The starting design is a nanobody modelled lying against the helices of an RNase H type-1 domain-containing protein from Jeotgalibaca. All structures and binding effects described here come from computation, and none is an experimental finding.

Target: MIRLFIDGGSNPKKQCSSIGILLINNGRQTQIGQKLANYVDNHQAEYLALIKSLELLIENELTEQLILCHSDSKMLVDAVNKHYTSNDKYKYLLEKLLSLLQHFSNFHLKWISEKENRGAHELAKQALYSK

Starting nanobody: QVQLVESGGGLVQPGRSLRLSCAASGYTLRRSGMAWYRQAPGKQRELVASIVGRGFTDYADSVKGRFTISRDNGKNTVYLQMNSLKPEDTAVYYCNVGSGDYWGQGTQVTVSS

The two are predicted to dock like this:
């Protein structure tokens, strides 16, 4: 069983964006903070955090496990669970996510509060201002 | 600095083929998900093909059996082989690194009599 926590970071004033990923696999933690080369809004960063997570899981051949993914983005959670977004700005990201998800046997995405997502949040925040 | 440069677009007749290339610099493609998107005039950008890992590929239904995505890690380049081209394939084609949201400038493909 894999527990996955994701968050996006974005600072419009400084024009920087980031992603944070906390992956727990049988008690072992993988922590990823990544600054993005281009500014994206906070919602785009949330999508990209999940995209990166799924690509890493595919690359490591972990698609057959039970995956419990947690996000504090209601918009992301709703869009992925409904397979639909009315916002054209995010449609290309949702298409990518749904394409990747076809290869997962047992993936679940749950909304959690920001207070419950502090690990991924700190990873995104630290990366946001990294060199 | 990540840079993606598309090439290989042009004007072709229906039924013909084109091969698009996306060369990367400042970024090693082997480890990243890569995608081709296209955008026709007046339409939304849509996913055409993607490749992740050791050759996991996916295609839009409209291009399955006609288009093939591939990667040459020695040249740090991703390709889109487009066969049996149709007028509805007319668009600007963009290459994209999914996990970083890096984009090229695009290459025009026009399929017309």
């Amino acid at each position: 069983m894999i527990r996955l926590f994701i968050d996006g970071g974005s600072n419009p004033k400084k024009q920087c964006s980031s992603i944070g990923i906390l992956l727990i696999n049988n008690g072992r933690q993988t922590q990823i903070g990544q600054k993005l080369a281009n500014y994206v809004d906070n919602h785009q960063a949330e999508y990209l955090a999940l995209i990166k997570s799924l690509e890493l899981l595919i690359e490591n051949e972990l698609t057959e496990q039970l995956i419990l993914c947690h996000s504090d983005s209601k918009m992301l959670v709703d869009a992925v669970n409904k397979h639909y977004t009315s916002n054209d700005k995010y449609k290309y990201l949702l298409e990518k996510l749904l394409s990747l998800l076809q290869h997962f046997s047992n993936f679940h995405l749950k909304w959690i509060s920001e207070k419950e997502n502090r690990g991924a949040h700190e990873l995104a925040k630290q990366a946001l201002y990294s060199k | 600095q990540v840079q993606l440069v598309e090439s290989g677009g042009g004007l072709v007749q229906p039924g013909r083929s084109l091969r698009l290339s996306c060369a990367a610099s400042g970024y090693t493609l082997r480890r990243s998900g890569m995608a081709w998107y296209r955008q026709a005039p007046g339409k939304q950008r849509e996913l055409v093909a993607s490749i992740v890992g050791r050759g996991f590929t996916d295609y839009a239904d409209s291009v399955k059996g006609r288009f093939t995505i591939s990667r040459d890690n020695g040249k740090n380049t991703v390709y889109l082989q487009m066969n049996s081209l149709k007028p509805e394939d007319t668009a600007v084609y963009y290459c994209n690194v999914g996990s970083g949201d890096y984009w090229g400038q695009g290459t025009q493909v026009t399929v017309s009599s």

Residues are numbered sequentially along each chain, without an antibody scheme. The binder's framework supplies a broad footing: Tyr37 and Trp103 rest on target Tyr92, Leu47 on target Glu95, and Gln44 on target Asp88. CDR2 sets Val52 against target Glu55, Ile58 and Leu100, while its Arg54 forms a salt bridge with target Glu61. In CDR3, Asp101 touches target Leu48 and hydrogen-bonds to target Tyr92. Each mutant is built on the best design so far, the incumbent, and edits always refer to the binder.

The first mutant is Phe56Arg/Asp58Tyr, in CDR2. Phe56 lies against target Ile58 and His103, and Asp58 hydrogen-bonds to target Ser99. Calculations indicate that the pair favors complex formation, so it becomes the incumbent. Arg56 keeps the His103 contact and hydrogen-bonds to target Thr63, Tyr58 covers target Ser99 and Gln102, and binder Asp101 gains a backbone hydrogen bond to target Asn38. Arginine's reach and tyrosine's broad ring probably suit this partly polar surface, though their contributions cannot be separated.

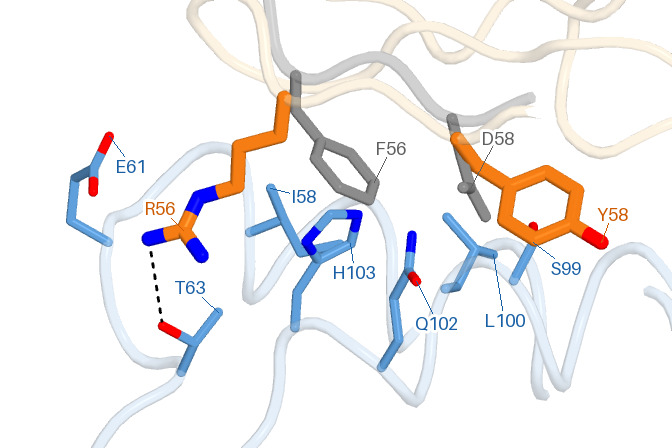
Phe56Arg/Asp58Tyr near target Thr63, Ser99, Gln102 and His103, with old side chains gray, new ones orange and target residues blue. The close-ups each come from a single predicted structure, whose polar contacts are dashed; the text follows the consensus of the predictions, so the two can differ.

Gly33Gln/Asp101Gly alters a CDR1 glycine that grazes target Glu55 and the aspartate whose backbone binds target Asn38. The prediction places it far below the incumbent. No reliable pose emerges. Crowding at position 33 or loss of the acid at 101 could be responsible.

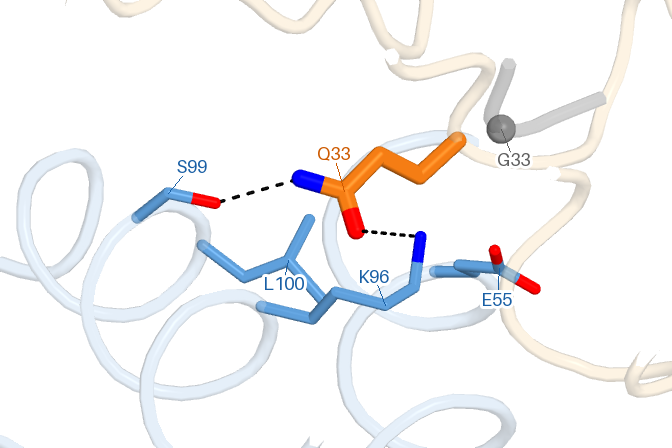
Gly33Gln beside target Glu55, Lys96 and Leu100.

Asp101Leu changes that Asn38-binding residue alone. The computed verdict is strongly unfavorable. The nanobody docks differently, with Leu101 against target His83. Any residue can offer a backbone hydrogen bond, so the inference is that the aspartate side chain helps hold the original arrangement.

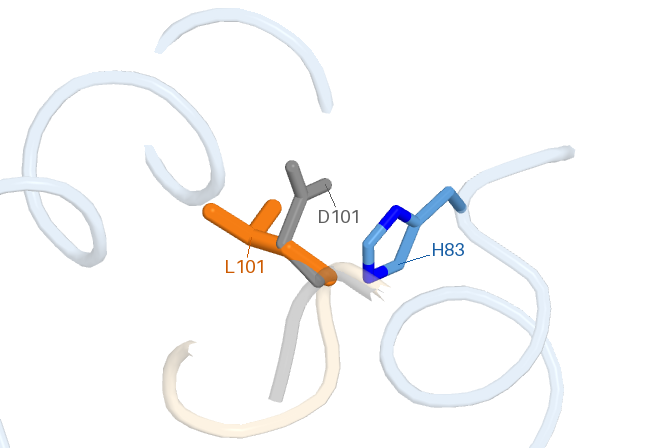
Asp101Leu with target His83.

Arg54Tyr/Ser99Arg replaces the salt-bridge partner of target Glu61 and a CDR3 serine resting on target Lys52. The modelled interaction loses much of its strength, and no dependable pose is found. Removing a charge pair and bringing a long cation beside a lysine are both plausible causes.

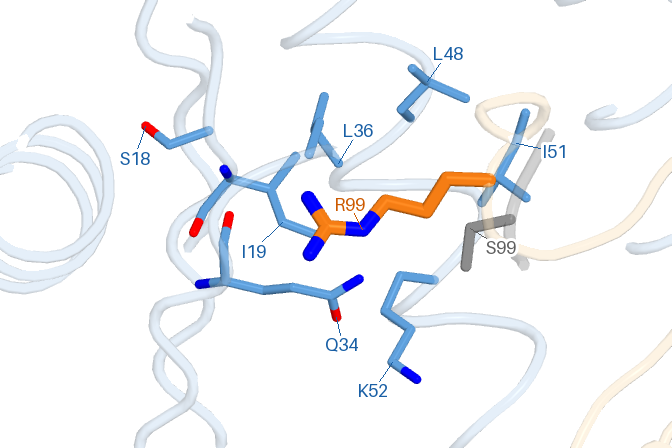
Ser99Arg among target Leu36, Leu48, Ile51 and Lys52.

Next comes Gly33Asn/Thr57Gln/Tyr58Asn/Ser99Met. Gly33 brushes target Glu55, the Thr57 backbone binds target Gln102, Tyr58 covers target Ser99 and Gln102, and binder Ser99 meets target Lys52. Calculations indicate that the set strongly disfavors complex formation. Its placement is uncertain, perhaps because two small residues grow while an aromatic contact disappears.

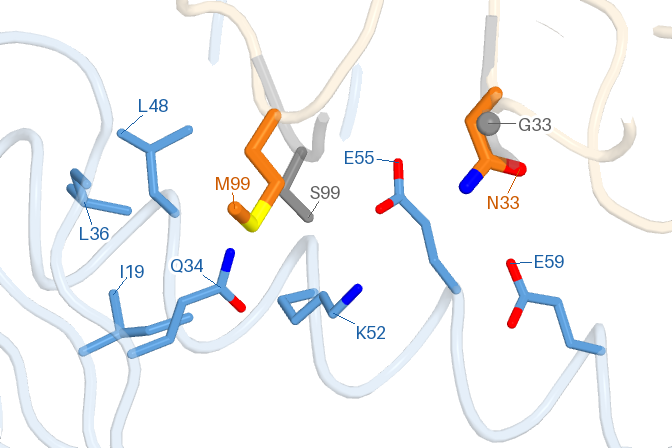
Ser99Met and Gly33Asn near target Leu48, Lys52 and Glu55.

Asp101Phe puts an aromatic ring on the residue that binds target Asn38. It is predicted to fall far below the incumbent. As with leucine, the pose shifts and the new side chain lands on target His83. Two isolated edits now suggest that a hydrophobic group cannot stand in for this acid.

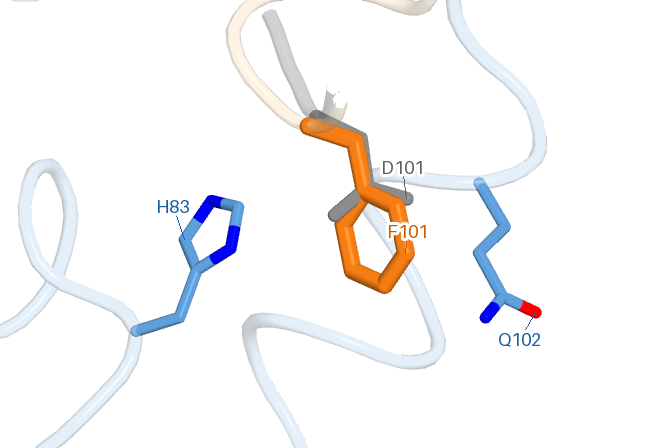
Asp101Phe with target His83 and Gln102.

In Ala35Gly/Val52Ile/Arg56Met/Gly100Lys, the outgoing Ala35 skims target Lys96, Val52 sits on target Ile58 and Leu100, Arg56 engages target Thr63 and His103, and Gly100 has no lasting partner. The predicted verdict is heavily unfavorable, with no trustworthy pose. Methionine cannot reproduce arginine's hydrogen bond, but any of the four edits may contribute.

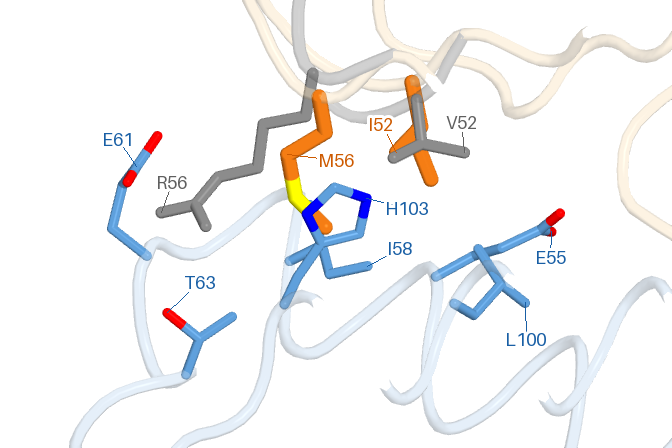
Val52Ile and Arg56Met near target Ile58, Thr63, Leu100 and His103.

Gly100Leu changes only that unengaged CDR3 glycine. The modelled interaction gains strength, and this mutant becomes the incumbent. The leucine makes just a glancing contact with target Gln34, too little to explain the gain. It may help by restricting a flexible loop.

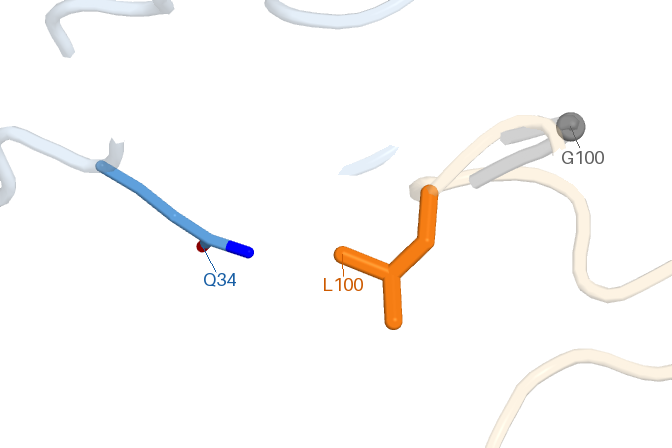
Gly100Leu beside target Gln34.

Gly33Arg/Val52Phe enlarges two residues: Gly33 lightly touches target Glu55 and Lys96, and Val52 lies on target Glu55, Ile58 and Leu100. Calculations show complex formation to be strongly disfavored. No convincing pose remains, possibly because two bulky groups compete for the same stretch of helix.

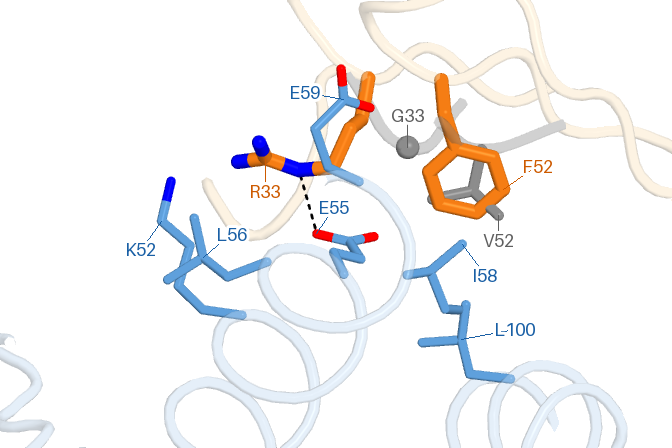
Val52Phe and Gly33Arg near target Glu55, Ile58 and Leu100.

Gly33Leu/Ser50Thr/Val52Leu/Leu100Tyr revisits those two positions, along with Ser50, which grazes target Lys96 and Ser99, and binder Leu100, which grazes target Gln34. The prediction puts it below the incumbent. Leu33 binds target Glu55 through its backbone and touches target Lys96 and Leu100, Leu52 keeps valine's partners, and Tyr100 hydrogen-bonds to target Gln34. However, binder Arg31 loses target Glu59, and binder Ser99 loses target Lys52. A side chain can therefore fit at 33, but the added bulk may displace useful contacts nearby.

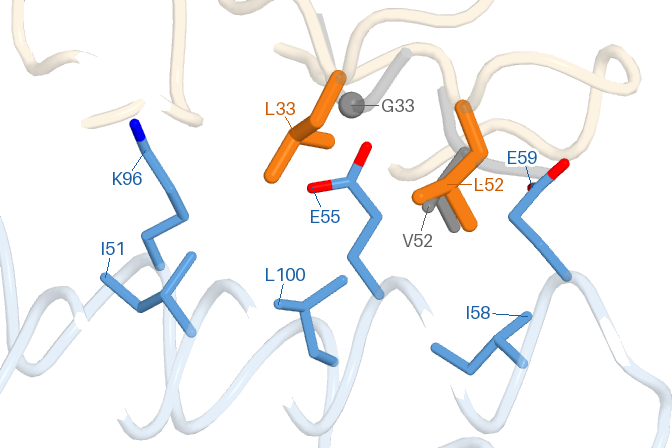
Val52Leu and Gly33Leu against target Glu55, Ile58, Lys96 and Leu100.

Arg31Lys/Thr57Arg/Leu100Gln changes a CDR1 residue lying on target Glu59, a threonine skimming target Gln102 and His103, and the leucine near target Gln34. The computed verdict is favorable, and all three edits carry forward. Lys31 and Arg57 keep much the same contacts, while Gln100 hydrogen-bonds to the backbone of target Ala37 and binder Asp101 settles against target Tyr92. An amide suits exposed loop backbone, making glutamine a likely contributor.

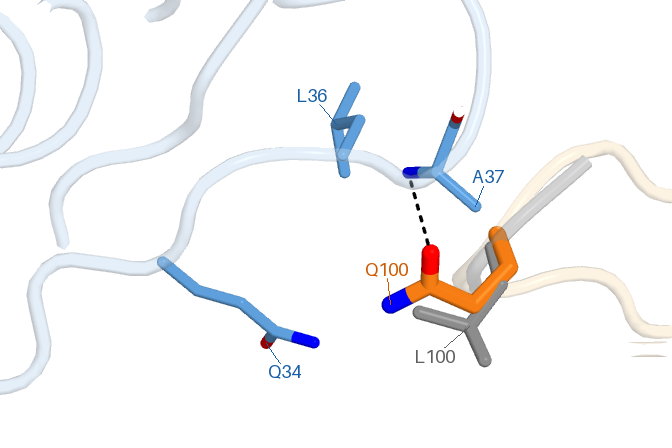
Leu100Gln near target Gln34, Leu36 and Ala37.

Arg54Gly/Arg56Tyr/Ser99Ile replaces the arginines that bind target Glu61 and Thr63, plus the serine that touches target Lys52 and now hydrogen-bonds to target Glu55. The predicted interaction is far weaker, and no clear pose survives. Giving up several polar links at once is a plausible reason.

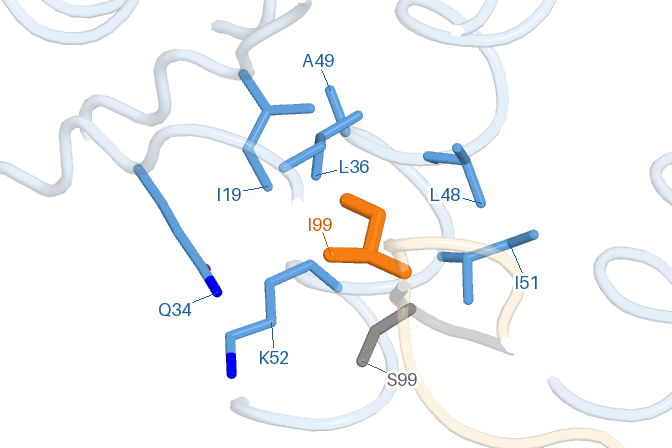
Ser99Ile among target Leu36, Leu48, Ile51 and Lys52.

Gln100Leu reverts just the residue bonded to the backbone of target Ala37. It is computed to rank below the incumbent. Leucine rests on target Gln34 but cannot make that hydrogen bond, which supports a real contribution from glutamine in this setting.

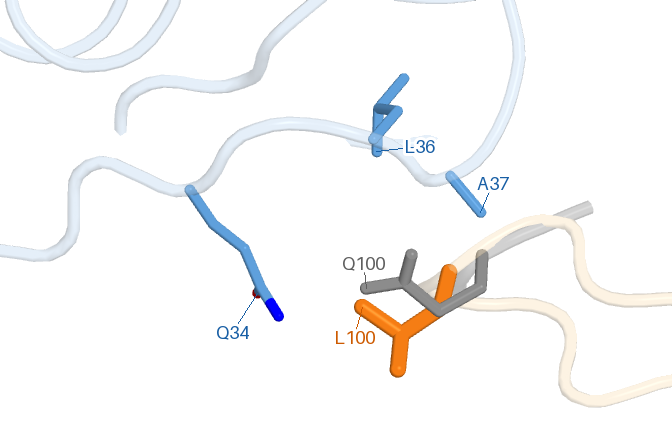
Gln100Leu near target Gln34, Leu36 and Ala37.

Arg54Phe/Arg56Leu/Tyr58Lys/Tyr102Leu exchanges the arginines facing target Glu61 and Thr63, the tyrosine on target Ser99, and a CDR3 tyrosine on target Ala37 and Asn38. The modelled verdict is strongly unfavorable, and the docking is unresolved. Polar anchors and flat rings vanish together, so no single loss can be blamed.

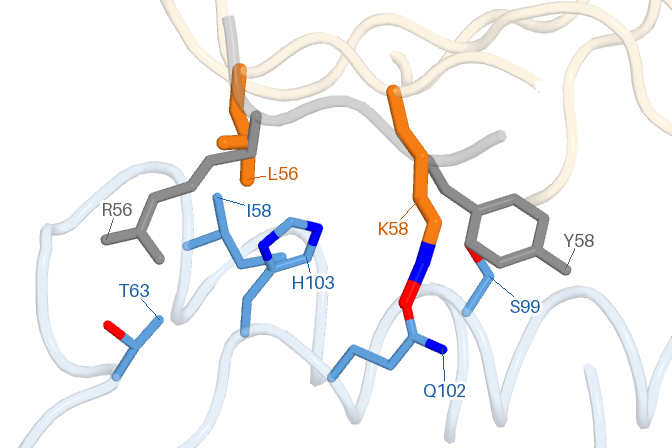
Arg56Leu and Tyr58Lys near target Thr63, Ser99 and His103.

Ser50Thr/Arg54Asp/Arg57Trp/Tyr102Trp alters light contacts from Ser50 to target Lys96 and Ser99 and from Arg57 to target Gln102 and His103. It also changes the partners of target Glu61 and of the target's Ala37–Asn38 loop. The modelled interaction weakens greatly, leaving no credible pose. Aspartate would be expected to repel Glu61, although the large tryptophans may also interfere.

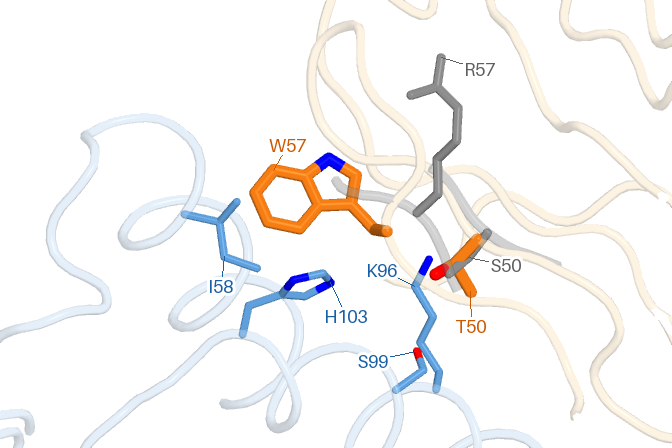
Ser50Thr and Arg57Trp near target Lys96, Ser99 and His103.

Lys31Arg/Met34Ser/Gln100Leu/Asp101Glu spans CDR1 and CDR3. Lys31 touches target Glu59, Met34 brushes target Lys96, Gln100 binds target Ala37, and Asp101 contacts target Leu48 and Tyr92. Calculations indicate that this combination favors complex formation, and it becomes the incumbent.

Glu101 forms a salt bridge with target Lys52, touches target Leu36, and hydrogen-bonds to target Ala37 and Asn38. Binder Leu100 now nestles among target Leu48, Tyr92, Leu93 and Lys96. In CDR1, Gly33 gains a backbone hydrogen bond to target Glu55, Arg31 has no steady partner, and Ser34 still only brushes target Lys96. The two CDR3 residues appear to trade roles, with the longer acid serving the polar loop and leucine taking the hydrophobic patch. That could explain why Gln100Leu fares differently here than alone, though no mutant isolates the other edits.

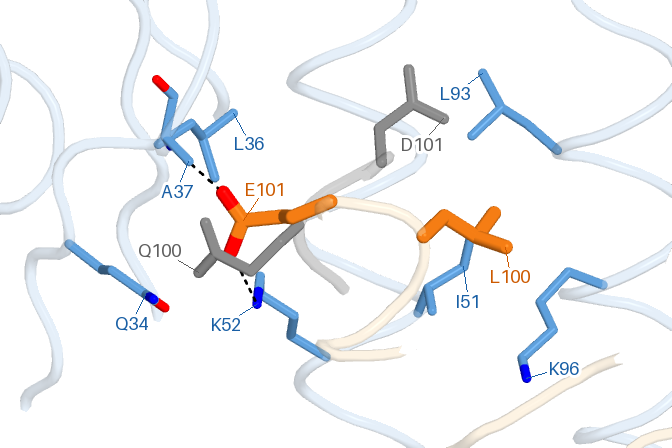
Asp101Glu and Gln100Leu among target Ala37, Lys52, Leu93 and Lys96.

Ser32Val/Tyr58Ser changes a serine grazing target Glu55 and the tyrosine covering target Ser99 and Gln102. The prediction places it below the incumbent. Val32 finds no lasting partner, Ser58 only skims the helix, and binder Gly33 loses its bond to target Glu55. Lost ring contact and a disturbed CDR1 may both matter.

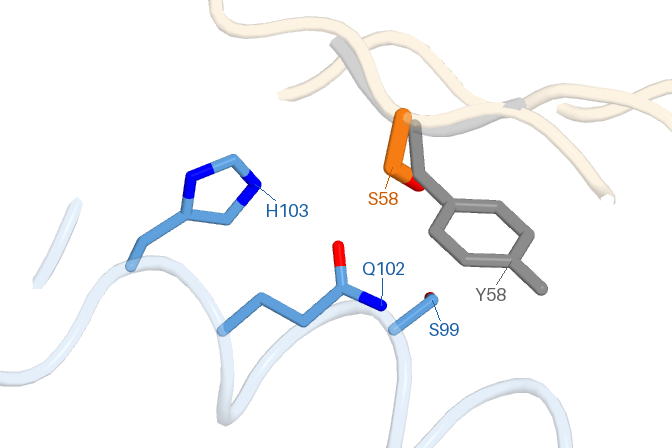
Tyr58Ser near target Ser99, Gln102 and His103.

The best design overall is thus the Lys31Arg/Met34Ser/Gln100Leu/Asp101Glu mutant, predicted to bind far better than the start and with a confidently modelled interface. Its net changes are Met34Ser/Phe56Arg/Thr57Arg/Asp58Tyr/Gly100Leu/Asp101Glu.

Final nanobody: QVQLVESGGGLVQPGRSLRLSCAASGYTLRRSGSAWYRQAPGKQRELVASIVGRGRRYYADSVKGRFTISRDNGKNTVYLQMNSLKPEDTAVYYCNVGSLEYWGQGTQVTVSS

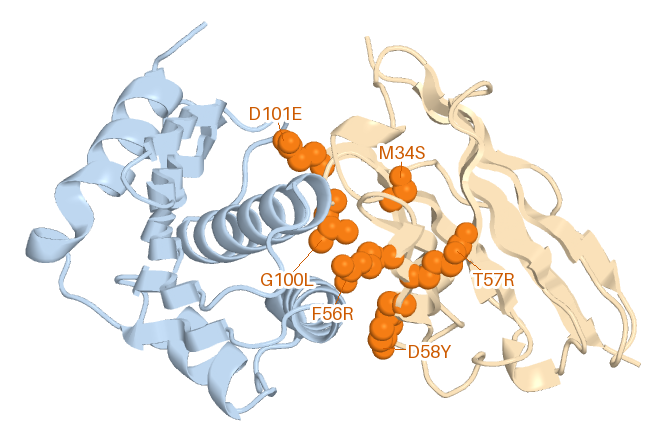
The final complex, with the target pale blue, the binder pale orange and side chains that differ from the start as orange spheres.

For this target, the predictions favor keeping the framework footing, with binder Tyr37, Arg45 and Trp103 around target Tyr92 and binder Leu47 on target Glu95. In CDR2 they favor a compact hydrophobic residue at 52, arginines at 54 and 56 for target Glu61 and Thr63, and tyrosine at 58 over target Ser99 and Gln102. In CDR3 they favor an acid at 101, best seen as glutamate reaching target Lys52 alongside a leucine at 100 in the target's Leu48–Tyr92–Leu93 patch. With aspartate at 101, glutamine is preferred to leucine at 100.

The clearest thing to avoid is a hydrophobic residue at binder position 101. Enlarging binder Gly33, Val52 or Ser99, or replacing Arg54, also accompanies poorer predictions every time, although those warnings rest on combined edits.